Interviewer: The target is a phage protein from Staphylococcus, possibly one domain of a longer chain.
Target sequence: MNCQTESVVRLCVRYAEQLSVFEEFTVLDILGDISVDQISDSTLYYICEKFYLLVLQNNVMGVKIIENNMETVCEVKYKKMF
Starting binder sequence: QFEFKNEKEREKWKKVIYKLLSVIVEAYKNGDNEKVDEILSILKGFDLSIIQEAMNEFVEDNPTEETAEVLQEVYNPLREYYLEQFLQ

A model of the two together, with the target as the first chain:
């Protein structure tokens, strides 16, 4: 995976860590807010999966998975707890 | 760093951390900086992952912006400490 894709993952993490407390979101919401478009489905899936794994590992400050019974990892729902 | 033998032991220590969080949050609100520093020193003995789990549970029980803001102020110095340990 290239440096631009990893930079997008880091931007998603930084953006999520600055969200208002108690805000609920998906990775697709973040990507829309930071104006990331024109990416392949495989790149999108990689970003969503990497973000999901980082949250599972507690590497995204204050962010918790609140719903993961979804068809795709990009539909996983998170919440800013602090 | 502290390693857990199984899930039951991890849950036991998470409950200990939760109690430490209640103490440090109250100390922070009271401006008791000596107590805050004391509890921070104890928390540095656990990995950041289990601390964040306990913090999430604490916010679920105390869902106010004030609690969340205090926990950010507790989390940040712990994160900086672990980053410095990694670089050494």
């Amino acid at each position: 995976m290239n440096c631009q894709t990893e930079s997008v993952v880091r931007l998603c993490v930084r953006y999520a860590e600055q969200l208002s407390v108690f805000e609920e979101f998906t990775v697709l919401d973040i990507l829309g807010d930071i104006s990331v478009d024109q990416i392949s489905d495989s790149t999108l899936y990689y970003i969503c999966e990497k973000f999901y794994l980082l949250v599972l590992q507690n590497n995204v400050m204050g962010v918790k998975i609140i719903e993961n019974n979804m068809e795709t990892v990009c539909e996983v729902k998170y919440k800013k707890m602090f | 760093q502290f390693e857990f033998k199984n899930e039951k032991e991890r849950e036991k220590w998470k409950k200990v951390i939760y109690k430490l969080l209640s103490v440090i949050v109250e100390a922070y609100k009271n401006g008791d900086n000596e107590k805050v520093d004391e509890i921070l020193s104890i928390l540095k003995g656990f990995d950041l992952s289990i601390i964040q789990e306990a913090m999430n549970e604490f916010v679920e029980d105390n869902p106010t912006e004030e609690t969340a803001e205090v926990l950010q102020e507790v989390y940040n110095p712990l994160r900086e400490y672990y980053l410095e340990q990694f670089l050494q």

Designer: Every structure and every change in binding discussed here is computed by a prediction model; nothing has been measured in a lab.

Interviewer: The first mutant carries two mutations on the binder's helix 3, Q52→F/M55→W. How does it fare?

Designer: Predicted binding is strongly reduced, so the starting design remains the working design. In that design, Q52 rests against the target's N58, M61 and F82, and its side chain hydrogen-bonds to the backbone of V60 and G62. M55 sits against F82. With both aromatics in place, the model no longer settles on a way of docking the binder, so there are no new contacts to compare. Phenylalanine cannot make the hydrogen bonds that Q52 makes, which may be part of the trouble, but the two mutations can't be separated.

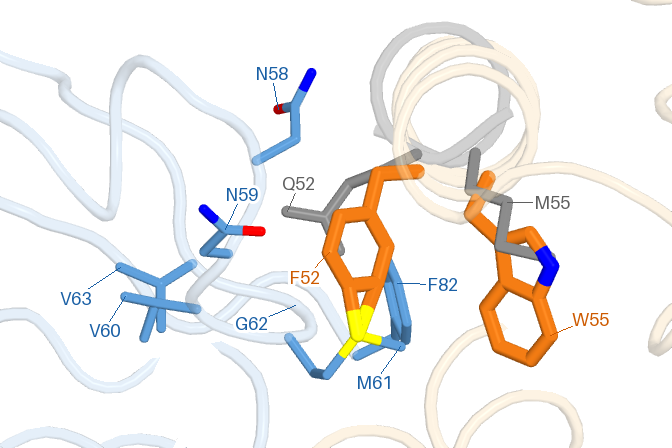
Close-up of Q52→F/M55→W, with the old side chains in gray, the new ones in orange and target residues N58, N59, V60, M61, G62, V63 and F82 in blue. Throughout, dashed lines are the polar contacts of just the one model drawn; a bond that most other predictions lack is treated as absent in the text.

Interviewer: Next is a single mutation on helix 4, Q72→N. What does the shorter side chain do?

Designer: It reduces predicted binding, and Q72 stays. Q72 lies along the target's F82. N72 keeps the same amide group on a shorter stem, and it only grazes M61 and F82. Binder residue V59, over on helix 3, also loses its contact with F82. The likely reason is reach: asparagine seems too short to cover F82 from here.

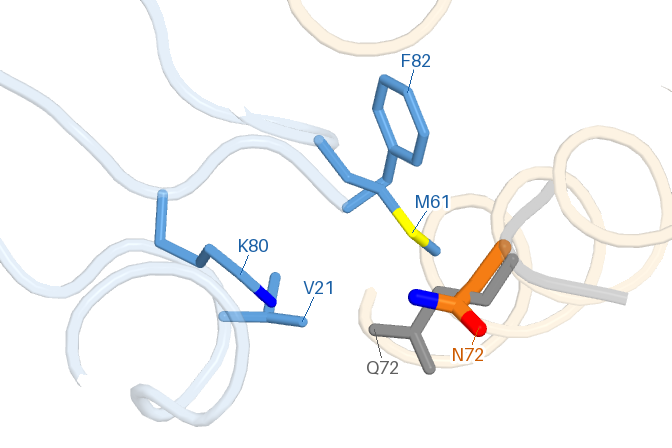
Close-up of Q72→N beside target residues V21, M61, K80 and F82.

Interviewer: A68 is a small residue on helix 4. What happens with A68→L?

Designer: A large drop in predicted binding, and the working design is unchanged. A68 fits against V21 and F82 of the target. With leucine there, the model can't place the binder with any certainty. Leucine is greasy, as these neighbors are, so polarity is an unlikely culprit. Size is the better guess: there may be no room for the extra bulk.

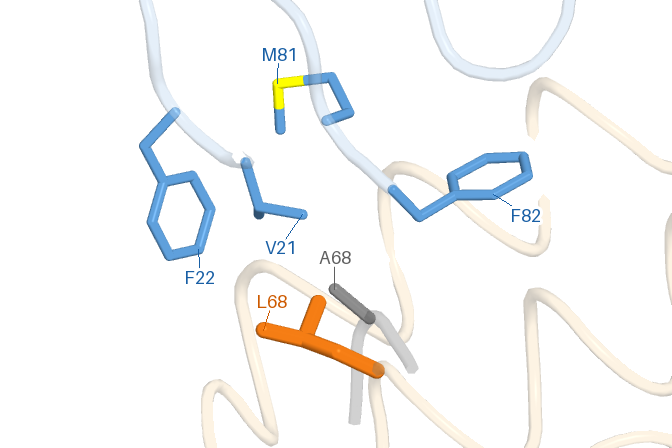
Close-up of A68→L beside target residues V21, F22, M81 and F82.

Interviewer: Back to position 72, this time with a greasy side chain of similar length: Q72→L.

Designer: Predicted binding is reduced again, so Q72 is kept. L72 does touch more of the target than Q72 did, resting against M61 as well as F82. Elsewhere there are losses: V59 comes away from F82, the salt bridge between the binder's R79 and the target's E17 disappears, and Q52 trades its hydrogen bond to the backbone of V60 for one to the backbone of N58. The extra greasy contact probably doesn't repay those losses.

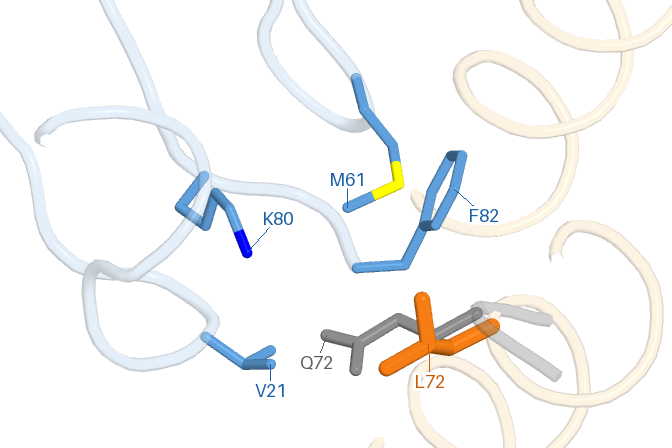
Close-up of Q72→L beside target residues V21, M61, K80 and F82.

Interviewer: Now a pair, S49→T/E65→S, with one mutation on each of the two helices that face the target.

Designer: This mutant loses ground, with predicted binding reduced, and it isn't carried forward. S49 hydrogen-bonds to the target's N58. T49 still sits against N58, but without that bond. At position 65, glutamate and serine alike only skim F22. The missing hydrogen bond is the visible difference, though the pairing means S49→T can't be blamed with certainty.

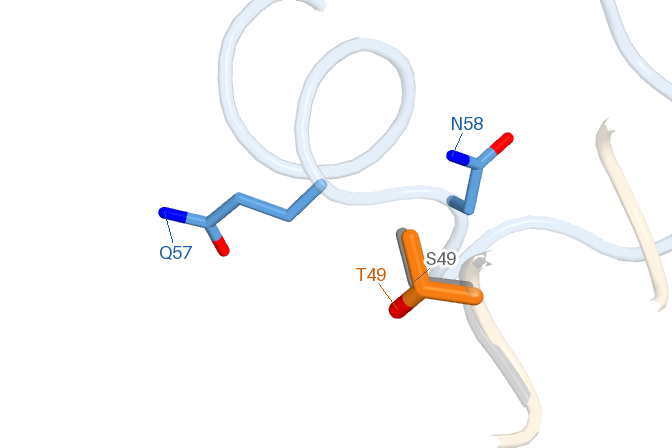
Close-up of S49→T beside target residues Q57 and N58.

Interviewer: E53 is one turn further along helix 3. What about reversing its charge with E53→R?

Designer: Predicted binding is reduced, and E53 stays in the working design. E53 hydrogen-bonds to N58, whereas R53 merely brushes it. Q52 picks up a hydrogen bond to the backbone of N58, which evidently isn't enough to compensate. Arginine can form hydrogen bonds too, so the loss probably reflects a poor fit beside N58 rather than a lack of polarity.

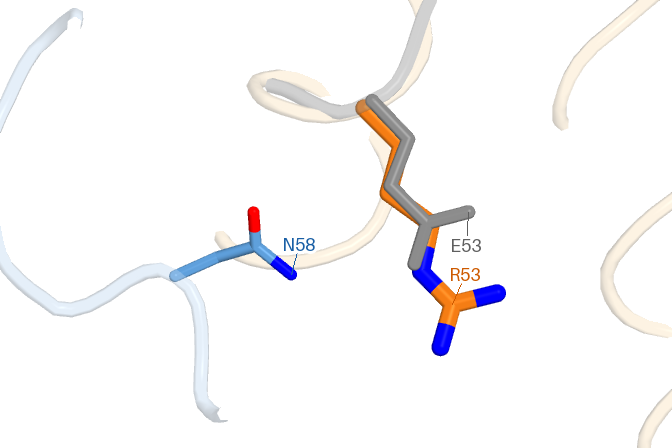
Close-up of E53→R beside target residue N58.

Interviewer: And if the side chain at 53 is removed altogether, with E53→G?

Designer: That also lowers predicted binding, so the glutamate is retained. G53 has no lasting contact with the target. Nearby, S49 exchanges its side-chain hydrogen bond to N58 for one made by its own backbone. Glycine has no side chain to reach N58, and it also tends to loosen a helix, so either effect could contribute.

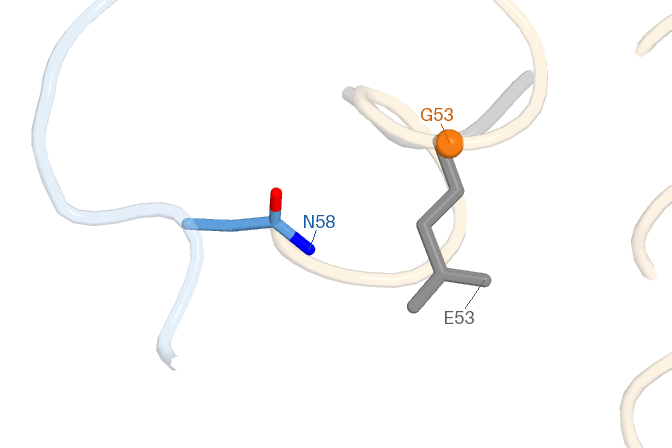
Close-up of E53→G beside target residue N58.

Interviewer: Position 52 returns with a gentler mutation, Q52→N.

Designer: Predicted binding is improved, and Q52→N joins the working design. The shorter side chain gives up its contacts with M61 and F82, but it hydrogen-bonds to the backbone of N58, V60 and G62, one more partner than Q52 had. Around it, S49 loses its hydrogen bond to N58 but rests against that residue, E53 also sits against N58, and N56 now touches G62. A compact amide seems to suit this stretch of exposed target backbone.

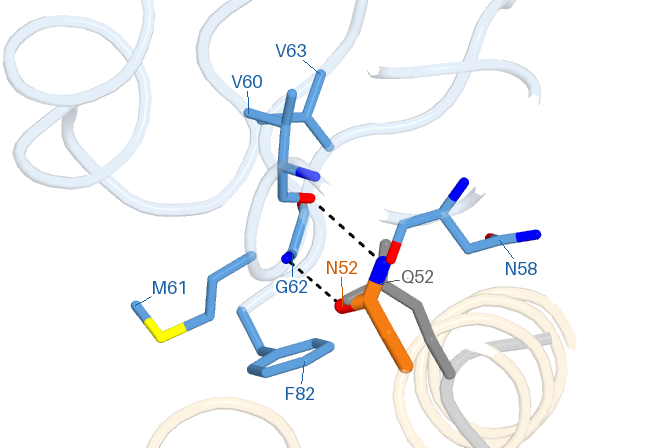
Close-up of Q52→N beside target residues N58, V60, M61, G62, V63 and F82.

Interviewer: Y75 is the large aromatic on helix 4. What does Y75→L do to the updated design?

Designer: It causes a large reduction in predicted binding, and Y75 stays. The tyrosine lies against M61 and F82 of the target; L75 only skims M61. The binder shifts its contacts, with L48 now meeting N59 and M61, while E53 loses its hydrogen bond to N58. Leucine is greasy but smaller and not aromatic, so it probably leaves F82 poorly covered.

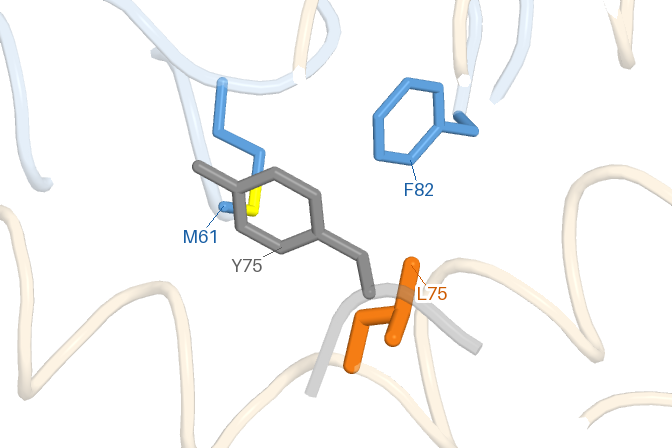
Close-up of Y75→L beside target residues M61 and F82.

Interviewer: The next mutant changes both helices: V59→R/R79→D.

Designer: Predicted binding falls sharply, and neither mutation is kept. V59 sits among the target's F22, M81 and F82, while R79 forms a salt bridge with E17. In the mutant, the model finds no dependable placement for the binder. Both changes look unfavorable on simple grounds: a charge goes into a greasy patch, and an aspartate would face a glutamate of the same sign. Which matters more can't be told from this mutant.

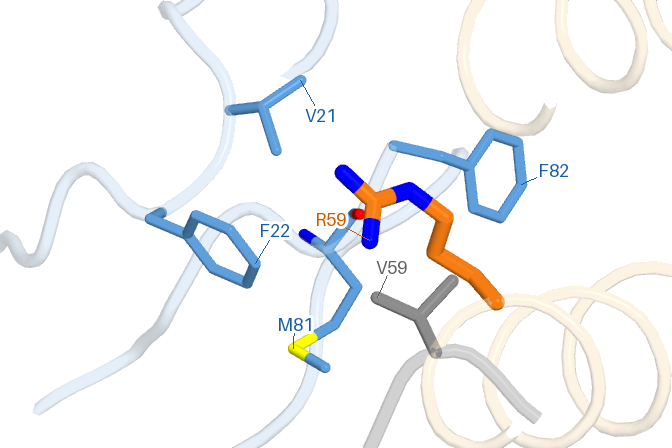
Close-up of V59→R beside target residues V21, F22, M81 and F82.

Interviewer: Position 72 again, now with a long, positively charged side chain: Q72→R. The target's K80 is close by.

Designer: Predicted binding is improved even so, and R72 enters the working design. It keeps the contact with F82 and adds a hydrogen bond to that residue's backbone. Its charge does lie near the like charge of K80, a cost that the new bond may outweigh. On helix 3, N52 now bonds to the N58 side chain instead of its backbone, and E53 gives up its hydrogen bond to N58 while still resting against it.

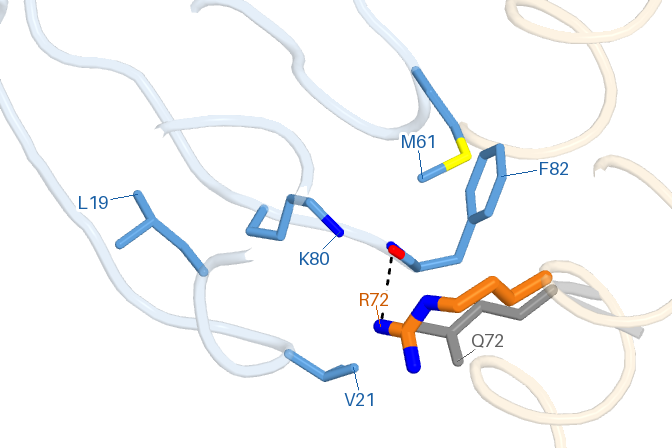
Close-up of Q72→R beside target residues L19, V21, M61, K80 and F82.

Interviewer: Then E53→N/L71→I, two fairly conservative swaps.

Designer: Predicted binding is reduced, and the working design stands. The contacts offer little explanation. N53 still meets N58, and I71 still meets F82, just as E53 and L71 did. N52 returns to the backbone of N58 and also touches M61. Something the contact list doesn't capture must be responsible, and the two mutations can't be judged separately.

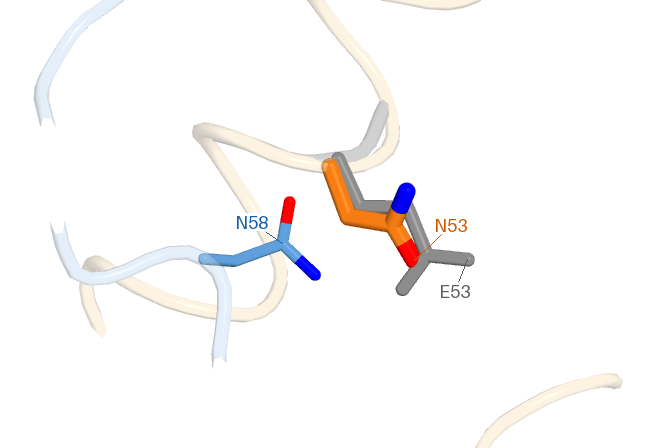
Close-up of E53→N beside target residue N58.

Interviewer: V23→I is on helix 1. Does that helix matter?

Designer: Not for this mutation: predicted binding is unchanged, and V23 is retained. Neither the valine nor the isoleucine has a lasting contact with the target. Adding one carbon to a greasy side chain away from the interface would be expected to do little.

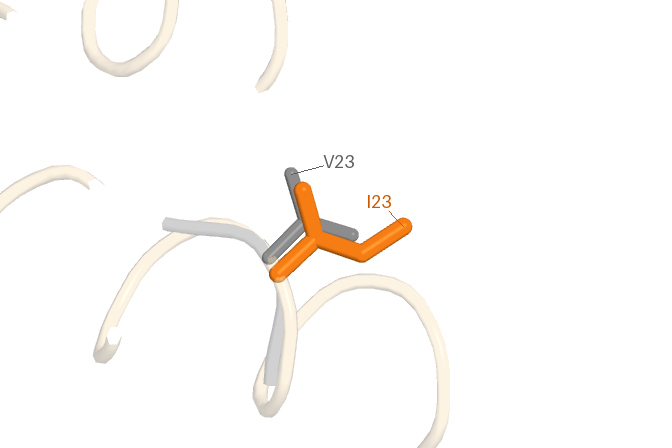
Close-up of V23→I, with no target residue near enough to be drawn.

Interviewer: N56 is in the middle of the helix 3 contacts. What about a bigger, greasier residue, N56→M?

Designer: Predicted binding is greatly reduced, so N56 remains. That comes despite a longer list of neighbors. N56 touches G62 and M81 and hydrogen-bonds to the backbone of V63. M56 reaches G62, V63, K64, M81 and F82, but methionine can't replace that hydrogen bond, and N52 loses its own bond to the backbone of V60. The lost polar contacts probably count for more than the added greasy ones.

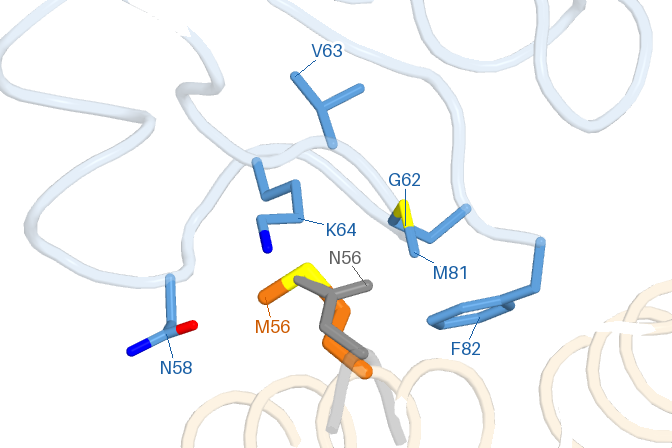
Close-up of N56→M beside target residues N58, G62, V63, K64, M81 and F82.

Interviewer: Another pair spans the two helices: E53→A/Y75→N.

Designer: Predicted binding is reduced, and both original residues stay. A53 still rests against N58. N75 keeps F82 but loses M61, which the tyrosine had also covered. N52 comes to touch M61, and R72 gains a hydrogen bond to the backbone of L19, yet the mutant still falls short. Replacing a large aromatic with a small polar residue is a plausible cause, though E53→A may contribute.

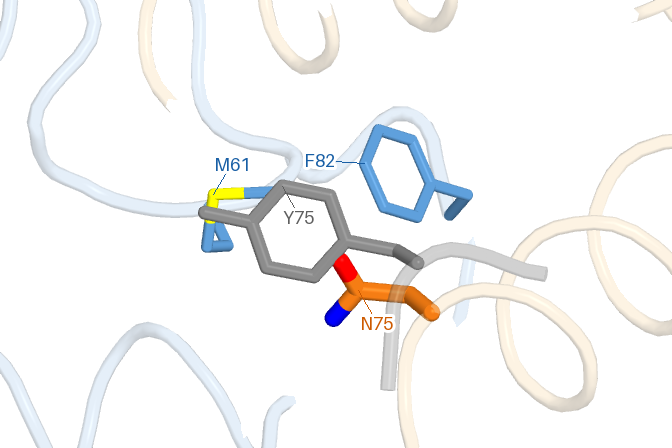
Close-up of Y75→N beside target residues M61 and F82.

Interviewer: How much does the working design depend on R72? The test is R72→A.

Designer: Enough that predicted binding is reduced without it, so the arginine is kept. A72 only grazes M61 and F82, and the hydrogen bond to the backbone of F82 is gone. Removing the arginine also relieves the crowding with K80, and E53 regains its hydrogen bond to N58, but neither makes up the difference. Alanine is probably just too short to do the arginine's work.

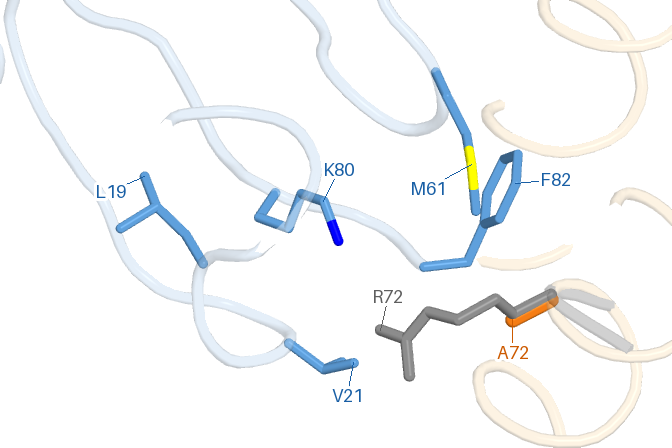
Close-up of R72→A beside target residues L19, V21, M61, K80 and F82.

Interviewer: Leucine was tried at position 68. What about going smaller, with A68→G?

Designer: Predicted binding is unchanged, and with no gain to carry forward, A68 stays. The glycine only skims V21, M81 and F82, where the alanine sat more firmly against V21 and F82. R72 picks up a hydrogen bond to the backbone of L19, which may offset the thinner contact.

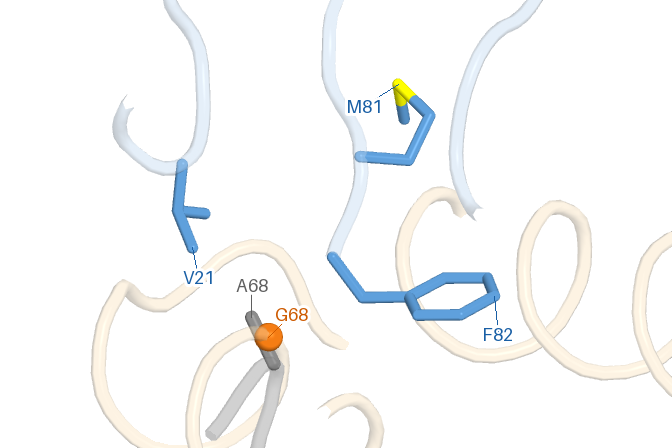
Close-up of A68→G beside target residues V21, M81 and F82.

Interviewer: Now E65→K/N76→I, two mutations on helix 4.

Designer: Predicted binding is improved, and both mutations join the working design. Their own contacts don't explain why. K65 touches F22 more lightly than E65 did, and I76 grazes M61 much as N76 did. R72 gains a hydrogen bond to the backbone of L19, but the same bond appears in mutants that don't improve, so it is weak evidence. Nor can the gain be assigned to one mutation or the other.

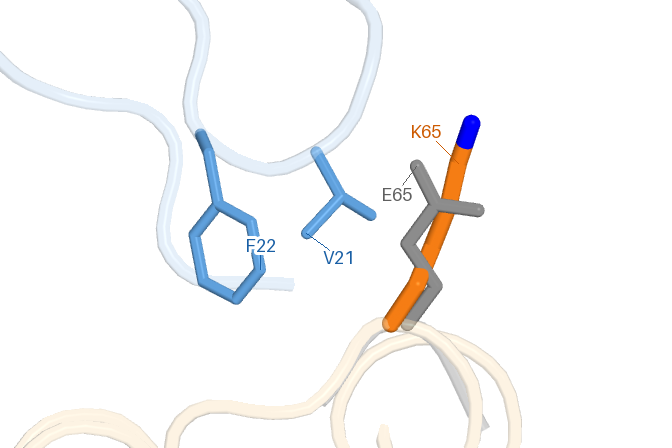
Close-up of E65→K beside target residues V21 and F22.

Interviewer: Next, R72→K/Y75→F. The charge and the aromatic ring are both preserved.

Designer: Predicted binding is reduced all the same, and the working design keeps R72 and Y75. F75 still covers M61 and F82. K72 stays against F82 and near K80, but it loses contact with M61 and the hydrogen bonds to the backbone of L19 and F82. Lysine has fewer hydrogen-bonding groups than arginine, so it is the likelier weak point, though losing the tyrosine's hydroxyl can't be ruled out.

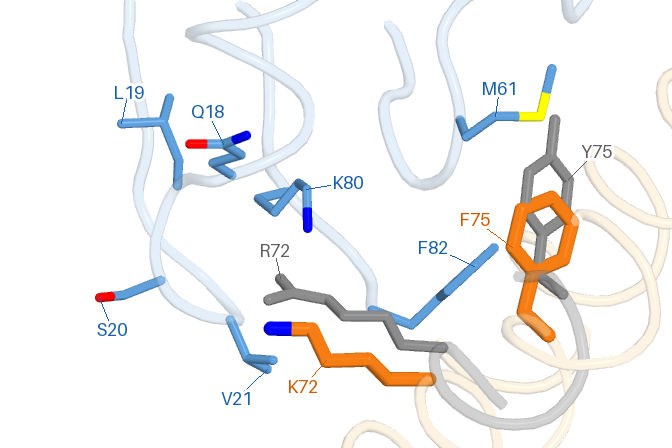
Close-up of R72→K/Y75→F beside target residues Q18, L19, S20, V21, M61, K80 and F82.

Interviewer: Which design comes out on top overall?

Designer: The working design as it now stands, with Q52→N, Q72→R and E65→K/N76→I. Its predicted binding is greatly improved over the starting design.
Final binder sequence: QFEFKNEKEREKWKKVIYKLLSVIVEAYKNGDNEKVDEILSILKGFDLSIINEAMNEFVEDNPTKETAEVLREVYIPLREYYLEQFLQ

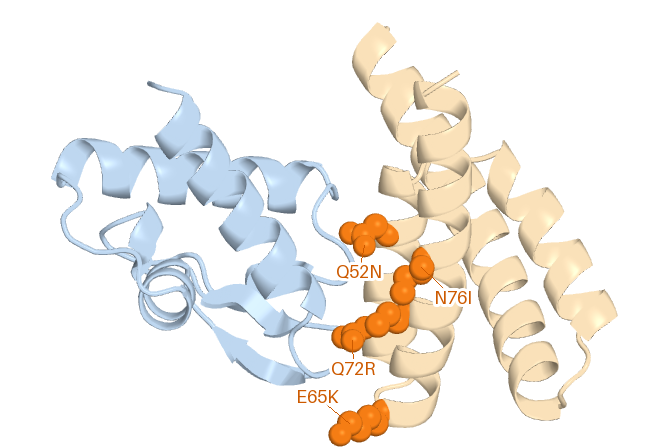
The whole final complex, with the target in pale blue, the binder in pale orange and the side chains that differ from the start as orange spheres.

Interviewer: What does this target want from a binder?

Designer: The predictions favor two neighboring helices that cover a greasy patch around the target's F82 and M61 while meeting the exposed backbone beside it.

On helix 3, they favor compact amides. N52 serves the backbone of V60 and G62, and N56 serves that of V63; methionine at 56 is strongly disfavored despite touching more of the target. E53 is best left alone beside N58, since arginine and glycine each do worse there, and alanine and asparagine do worse in paired mutants. S49 also looks worth keeping, with less certainty.

On helix 4, position 72 wants length and hydrogen-bonding ability together. Arginine is favored over glutamine and alanine, and asparagine and leucine both fall below glutamine. Lysine also looks weaker, though it was only tried alongside Y75→F. Position 75 wants a large aromatic: leucine costs a lot, while phenylalanine remains unresolved. Position 68 wants something small, as alanine and glycine are predicted to be equivalent and leucine is not tolerated.

Some advice is more tentative. Keeping V59 greasy and R79 positive opposite E17 makes chemical sense, but they were only changed together. The benefit of K65 and I76 likewise belongs to the pair. The broader caution is that more greasy contact isn't automatically better here: several mutants gain it and still lose predicted binding when hydrogen bonds or salt bridges go missing.